Engineer: The target is dihydrofolate reductase from Spiroplasma: MITLIWAQDEKGVIGLNNRLPWNIKSEMQFFVNYTKNKKVLMGRNTWESLRLKPLPNRTNYVVTSRVIDLKHPDLIIINDFENFLNSYKNSSEELIIIGGKQIYDFSLKFANKLVVSVVKGLYEGDTFAPQINDKEFTLTETIYNDEFEVKIYTRN

The starting design is a 64-residue minibinder: SELEEFIEEYEEKLPKAIDAFEKYRSVVENGDSKEKIEEKRKNFSEKLGEVYDVLIVFDFYYNN

Predicted complex (target, then binder):
């Protein structure tokens, strides 16, 4: 099962200069709790943006053709992203895709579930969430919080 | 406050990691089986990772 997780503002901003434009503790806590003890996948730029990495108690898949000079049992390099996703799409095990933009755009067609945090407010940004086609995905749950909502979409 | 919440989570997770380390050290010092030693090492690693998750959120909140 393939899940995409991201946080956006009300107009779909997900980033500014390779960082989150907001600073909302409870949203980051949700991300940490949701991904804990799971398999996560990210692109090279997202990996480089992590200050504390690999994310502990998670398998960290990083899509890149470039060298990462770190050997860690929880770090796995993916050279052929499409073949990896094809091998995973019929698995009962959850793979959580955590970004960035190019990774979301490519993987959306493989996704079974989208976990979308919508933070309150409008932020300046240079990177935007993928469009969700309401003929392909149905909103199945909304989790309400003071500073953000989590919208969970399931593939039809 | 946000700081008080971080302190509470840290104070919850850190003693569990310390306890897990002490159990790991004990089985190593006692010369227990390789399987038992690896079991305690994995448990320590897991509890330490939970402390690091608190620090990940702390770092994001104050340094993003």
């Amino acid at each position: 099962m393939i899940t995409l997780i991201w946080a956006q503002d009300e107009k779909g901003v997900i980033g500014l200069n390779n960082r989150l434009p907001w600073n909302i503790k409870s949203e980051m806590q949700f991300f940490v709790n949701y991904t804990k003890n799971k398999k996560v996948l990210m692109g090279r730029n997202t990996w480089e943006s992590l200050r504390l990495k690999p994310l502990p108690n998670r398998t960290n898949y990083v899509v890149t053709s470039r060298v990462i000079d770190l050997k860690h049992p929880d770090l796995i390099i993916i050279n052929d992203f499409e073949n990896f996703l094809n091998s995973y799409k019929n698995s009962s095990e959850e793979l959580i895709i955590i970004g960035g933009k190019q990774i979301y755009d490519f993987s959306l067609k493989f996704a079974n579930k989208l976990v979308v945090s919508v933070v309150k407010g409008l932020y300046e940004g240079d990177t935007f969430a993928p469009q969700i086609n309401d003929k392909e995905f149905t909103l199945t749950e909304t989790i309400y919080n003071d500073e953000f909502e989590v919208k969970i979409y399931t593939r039809n | 406050s946000e700081l008080e919440e971080f302190i509470e989570e840290y104070e919850e997770k850190l003693p569990k990691a310390i306890d897990a380390f002490e159990k790991y050290r004990s089985v190593v010092e006692n010369g227990d089986s390789k399987e038992k030693i690896e079991e305690k090492r994995k448990n320590f690693s897991e509890k330490l990772g939970e402390v690091y998750d608190v620090l990940i959120v702390f770092d994001f909140y104050y340094n993003n």

Where does it sit?

Analyst: Every structure and outcome here is computed, and none comes from measurement. The site includes a target helix bearing Lys25, Met28 and Val32, with loops that supply hydrophobic residues such as Leu20 and Pro56 and the positively charged Lys36, Arg51 and Arg58. The binder's second helix covers most of this surface, while its first helix meets target Lys25.

Engineer: How does a candidate with Phe60→Tyr and Tyr61→Phe, late in the second helix, fare?

Analyst: It ranks about level with the start, which remains the running best. Tyr60 keeps the ring contacts with target Leu20, Asn23 and Met28 and adds hydrogen bonds to the target backbone at Trp22 and Ile24. Phe61 behaves like the tyrosine it replaces. Binder Asn64 loses its hydrogen bond to target Leu20, which may offset any gain.

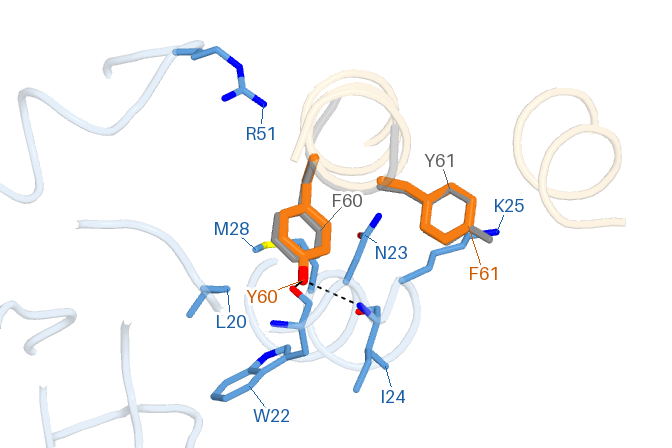
Phe60→Tyr and Tyr61→Phe, with old side chains gray, new ones orange, and target residues including Trp22, Ile24 and Lys25 blue. Dashes in these pictures mark polar contacts in a single prediction; a bond that most other predictions lack is treated as absent in the text.

Engineer: What about Glu46→Asp with Leu55→Phe, in the same helix?

Analyst: That candidate scores below the start and is dropped. Asp46 retains the backbone hydrogen bond to target Asn57, and Phe55 only grazes target Leu52, as the leucine does. These contacts don't explain the decline.

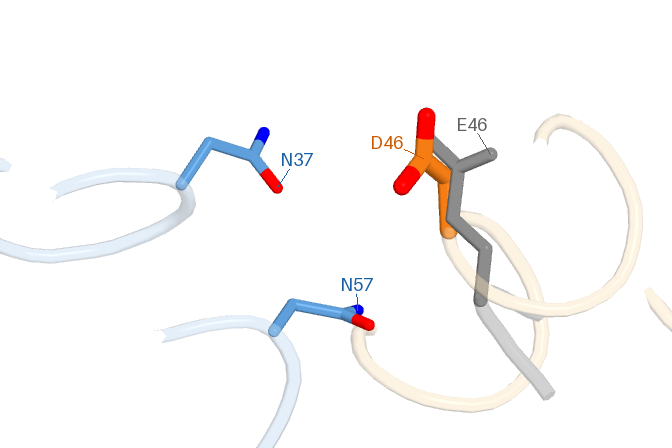
Glu46→Asp beside target Asn37 and Asn57.

Engineer: And Tyr61→Val alone?

Analyst: Predicted affinity increases, making this the running best. Valine still rests against target Lys25, although the backbone hydrogen bond to target Asn23 disappears. Binder Glu2 also gains packing against that lysine. A compact side chain may fit this spot more easily than an aromatic ring.

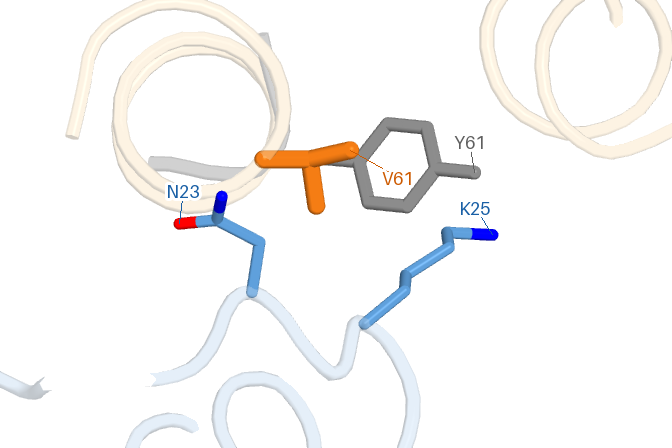
Tyr61→Val with target Asn23 and Lys25.

Engineer: With Val61 in place, what does Tyr52→Trp do, in the second helix?

Analyst: The ranking hardly moves, so Tyr52 stays. Either ring lies against target Leu52 and Pro56. The larger indole finds no new partner, suggesting that extra aromatic surface has little to offer here.

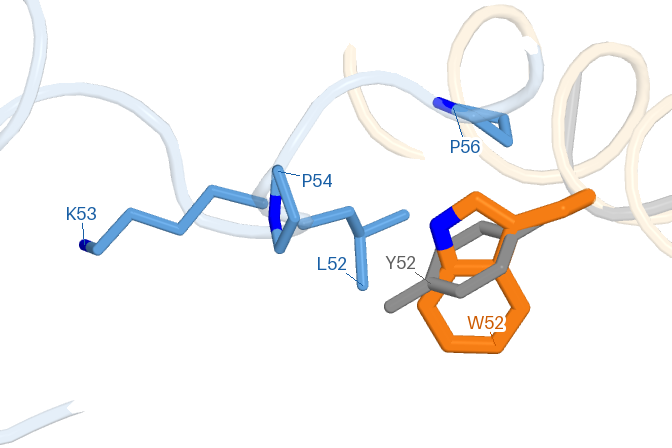
Tyr52→Trp near target Leu52, Lys53, Pro54 and Pro56.

Engineer: How about Glu2→Leu in the first helix with Glu46→Ser in the second?

Analyst: The calculation favors the pair, and both changes join the running best. Leu2 touches target Lys25 as the glutamate does, and Ser46 preserves the backbone hydrogen bond to target Asn57. Leucine may suit the hydrocarbon stretch of the lysine side chain, but the partners are unchanged and neither change can be credited separately.

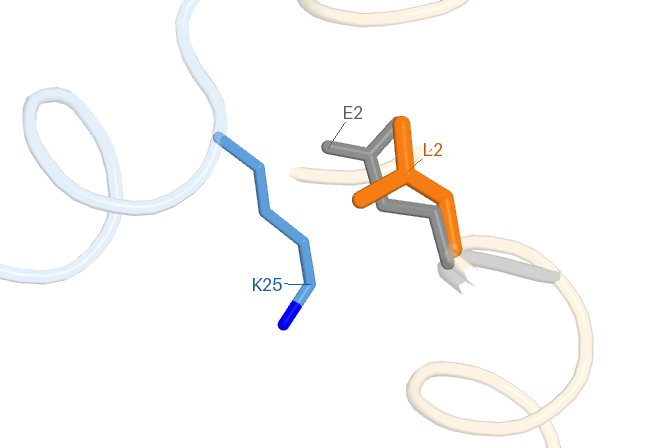
Glu2→Leu next to target Lys25.

Engineer: What happens with Phe6→Trp and Asp53→Trp, one in each helix?

Analyst: This candidate ranks far lower and is set aside. In the running best, Phe6 leans on target Lys25, while Asp53 contacts target Val32 and forms a salt bridge with target Arg58. The candidate cannot be placed reliably, so its contacts are unknown. Losing the charge pair or crowding the interface could be responsible.

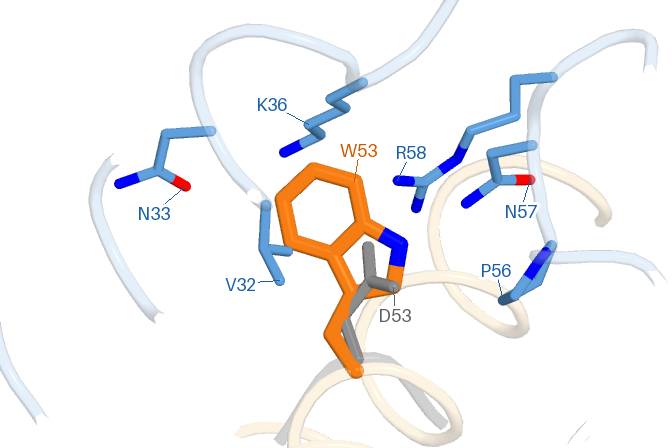
Asp53→Trp among target residues including Val32, Lys36 and Arg58.

Engineer: And Lys36→Leu, in the binder's second helix?

Analyst: Predicted affinity is essentially unchanged, and the lysine is kept. Neither side chain has a lasting contact with the target, so exchanging charge for a hydrophobic group probably matters little to the interface here.

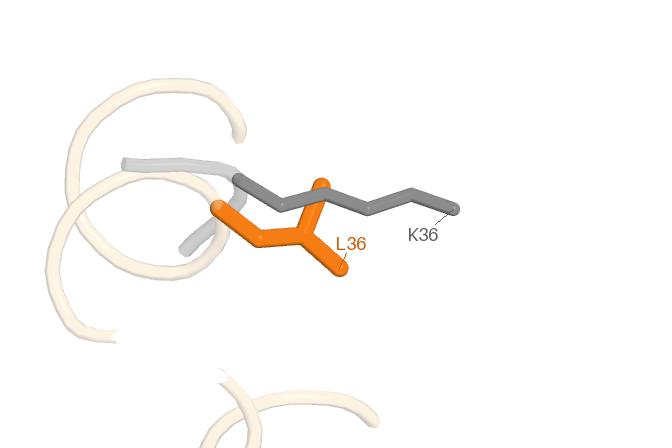
Lys36→Leu on the binder, with no target residue near enough to draw.

Engineer: Further along that helix, what comes of Ser46→Thr with Glu50→Asp?

Analyst: It scores about the same as the running best, and neither change is adopted. Thr46 maintains the backbone hydrogen bond to target Asn57. The shorter Asp50 gives up packing against target Lys36 but keeps the salt bridge, so that packing appears dispensable.

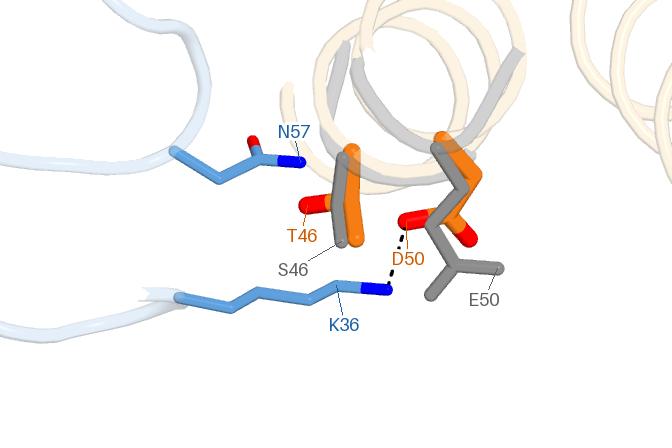
Glu50→Asp and Ser46→Thr with target Lys36 and Asn57.

Engineer: What about Tyr52→Leu and Ile56→Phe, a helical turn apart?

Analyst: Together they rank higher and become part of the running best. Binder Leu52 keeps the contact with target Pro56. Position 56 changes partners: isoleucine touches target Leu52 and Pro56, whereas phenylalanine reaches target Met28, Val32, Leu50 and Leu55. Binder Val57 meanwhile loses target Val32. That hydrophobic patch plausibly suits a phenyl ring, but the gain belongs to the two changes together.

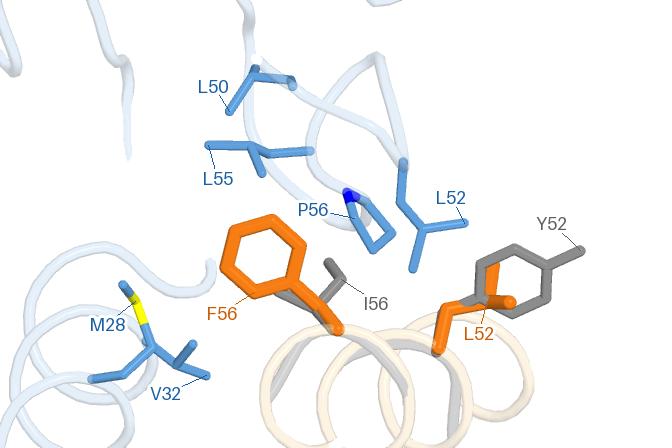
Ile56→Phe and Tyr52→Leu with target Met28, Val32, Leu50, Leu52, Leu55 and Pro56.

Engineer: From there, how do Glu9→Asp in the first helix and Val57→Ser in the second fare?

Analyst: Predicted affinity decreases sharply, so neither is retained. In the running best, Glu9 forms a salt bridge with target Lys25 and Val57 sits against target Met28. No dependable arrangement emerges for the candidate. A shorter acid might reach the lysine poorly, and serine might be a poor neighbour for methionine, but these effects cannot be separated.

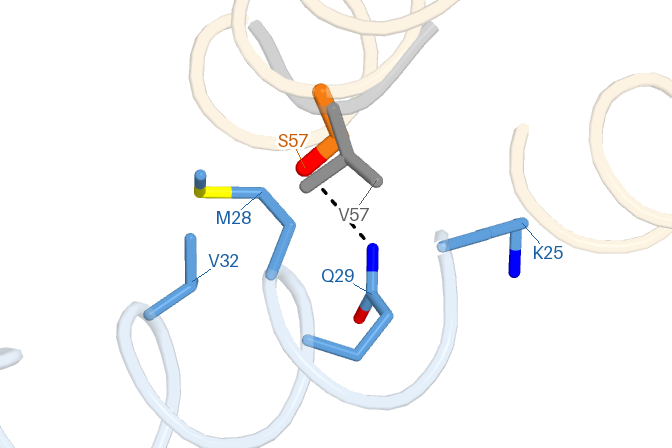
Val57→Ser facing target Lys25, Met28, Gln29 and Val32.

Engineer: What does Phe56→Leu do by itself?

Analyst: It roughly ties with the running best, which keeps Phe56. Leucine contacts target Leu52 in place of the Met28, Val32, Leu50 and Leu55 patch, and binder Lys13 no longer lies near the like-charged target Lys36. The ring's wider reach therefore seems optional, which cautions against crediting it alone for the earlier gain.

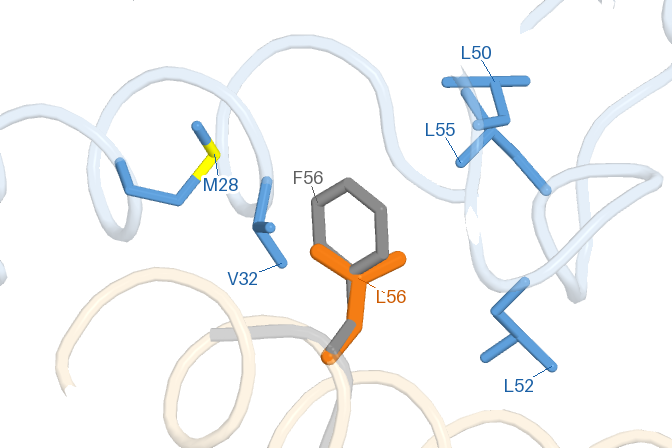
Phe56→Leu amid target Met28, Val32, Leu50, Leu52 and Leu55.

Engineer: And Ser46→Thr with Asp59→Leu, both in the second helix?

Analyst: The calculation strongly disfavors this candidate, and it is dropped. Thr46 holds the backbone hydrogen bond to target Asn57. Leu59 still touches target Arg51 but cannot form aspartate's salt bridge. Binder Asn64 also loses its hydrogen bond to target Trp22, while binder Leu55 gains contact with target Leu52. Since Thr46 is tolerated in an earlier pairing, the lost charge is the likelier cause.

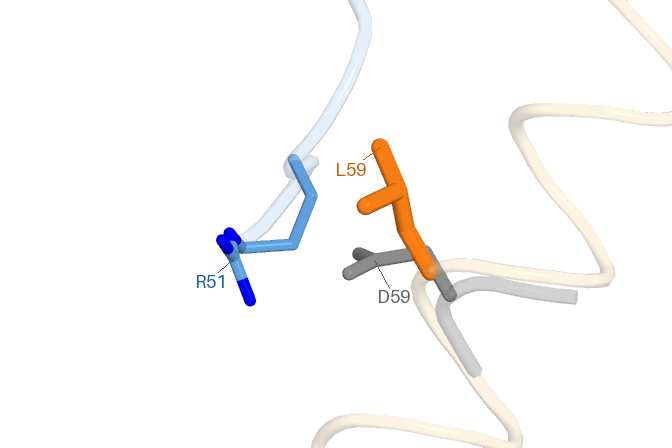
Asp59→Leu beside target Arg51.

Engineer: What if Phe56→Leu comes with Phe60→Trp?

Analyst: That scores below the running best, so both phenylalanines stay. Leu56 again shifts to target Leu52, and binder Lys13 again parts from target Lys36. Phe60 nestles among target Leu20, Trp22, Asn23 and Met28, but Trp60 keeps only Met28. Because Leu56 alone is about neutral, the tryptophan is probably responsible, perhaps being too bulky to settle against the loop.

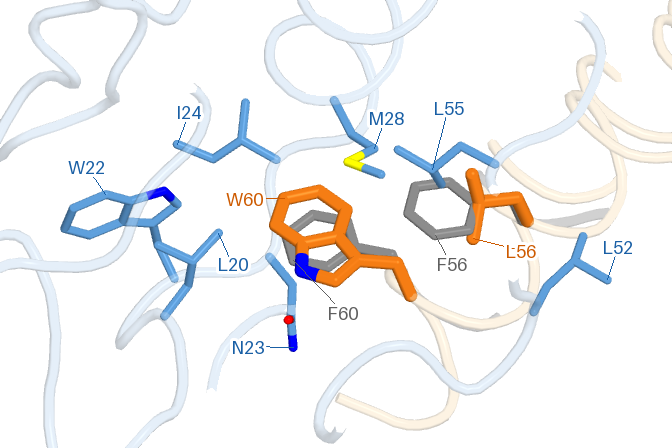
Phe60→Trp and Phe56→Leu with target residues including Leu20, Trp22, Met28 and Leu52.

Engineer: How does Asp53→Tyr with Val57→Gln compare?

Analyst: It falls far below the running best and is not carried forward. The changes replace the acid that pairs with target Arg58 and touches Val32, along with the small hydrophobic group against target Met28. The candidate's placement is too uncertain to give new contacts. Both positions appear in earlier candidates that rank far lower, but neither is ever changed alone.

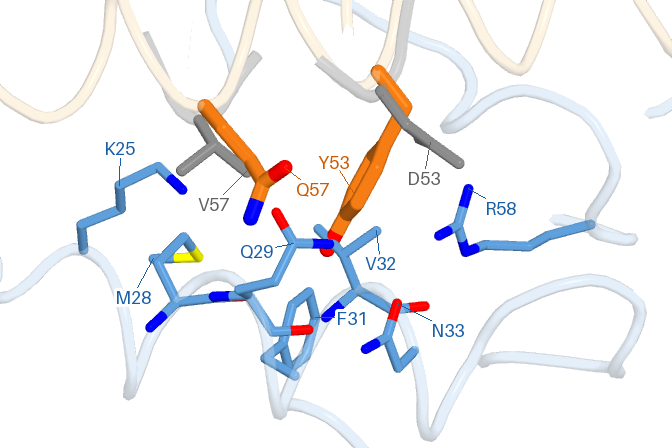
Asp53→Tyr and Val57→Gln laid onto the earlier design's pose, near target Met28, Val32 and Arg58.

Engineer: What about Glu9→His with Leu55→Phe?

Analyst: There is a large decrease in predicted affinity, and the running best stands. His9 merely brushes target Lys25, where glutamate makes a salt bridge, and binder position 55 has no consistent partner either way. Elsewhere, binder Phe60 loses target Trp22, binder Asn64 loses target Asn23, and binder Lys13 parts from target Lys36. New backbone hydrogen bonds from binder Val61 and Asn63 to target Asn23 and Arg19 apparently don't compensate. The missing salt bridge is a plausible cause, though Phe55 also appears in an earlier disfavored pair.

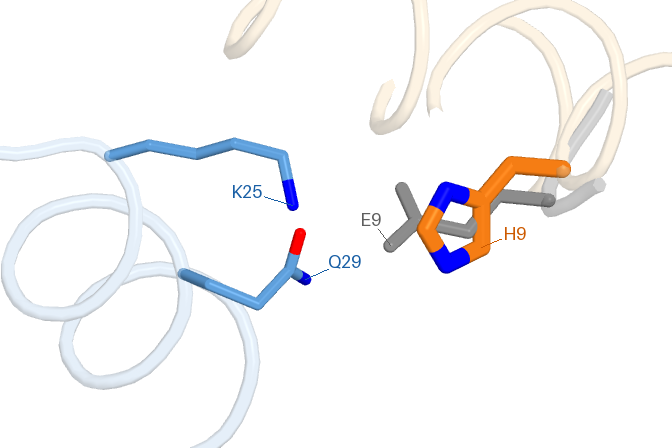
Glu9→His near target Lys25 and Gln29.

Engineer: And Glu5→Ser in the first helix with Phe60→Leu?

Analyst: The pair ranks much lower, and neither change is kept. Ser5 offers target Lys25 a hydrogen bond in place of a salt bridge. Leu60 retains target Met28 but loses Leu20, Trp22 and Asn23. Binder Phe56 also loses target Met28, and binder Lys13 moves away from target Lys36. Reduced charge pairing and poorer coverage of the loop may both contribute.

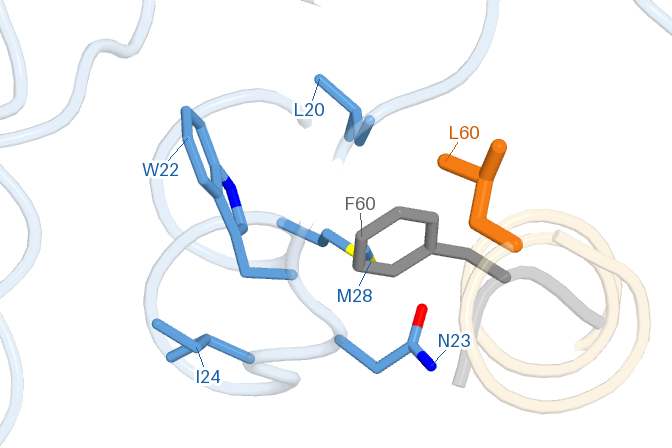
Phe60→Leu with target Leu20, Trp22, Asn23, Ile24 and Met28.

Engineer: Which design is best overall?

Analyst: The one carrying Glu2→Leu, Glu46→Ser, Tyr52→Leu, Ile56→Phe and Tyr61→Val. It ranks far above the start, and its interface is predicted with confidence: SLLEEFIEEYEEKLPKAIDAFEKYRSVVENGDSKEKIEEKRKNFSSKLGEVLDVLFVFDFVYNN

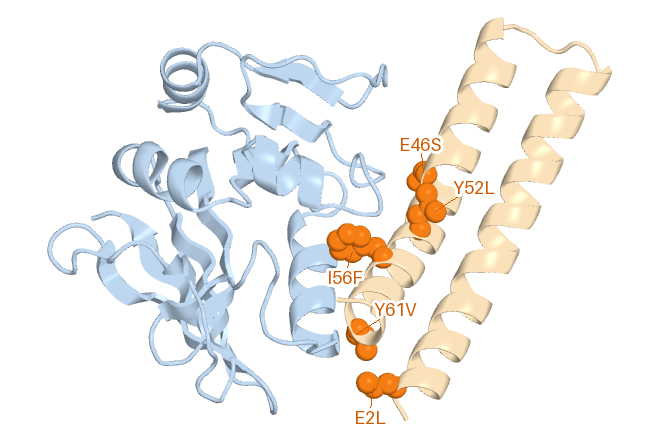
The final complex, with the target pale blue, the binder pale orange, and side chains that differ from the start as orange spheres.

Engineer: So what does this target want from a binder?

Analyst: The predictions favor hydrophobic contacts bordered by acids. Binder Glu5 and Glu9 pair with target Lys25, Asp53 with target Arg58, and Asp59 with target Arg51. Every candidate that alters one of these acids ranks far lower, although each carries a second change.

At binder position 60, the predictions favor a phenylalanine-sized ring against the target's Leu20 to Asn23 loop, with tyrosine apparently tolerated, and Asn64 hydrogen-bonds to the same loop. Position 56 accepts phenylalanine or leucine, with leucine at 52. Valine appears to suit 57, and valine at 61 is the only gain traced to a single change. Leu2 and Ser46 are favored as a pair.

The changes to avoid, all inferred from paired results, are replacing those acids, especially with a large aromatic at 53, and placing a polar residue at 57, tryptophan or leucine at 60, or phenylalanine at 55.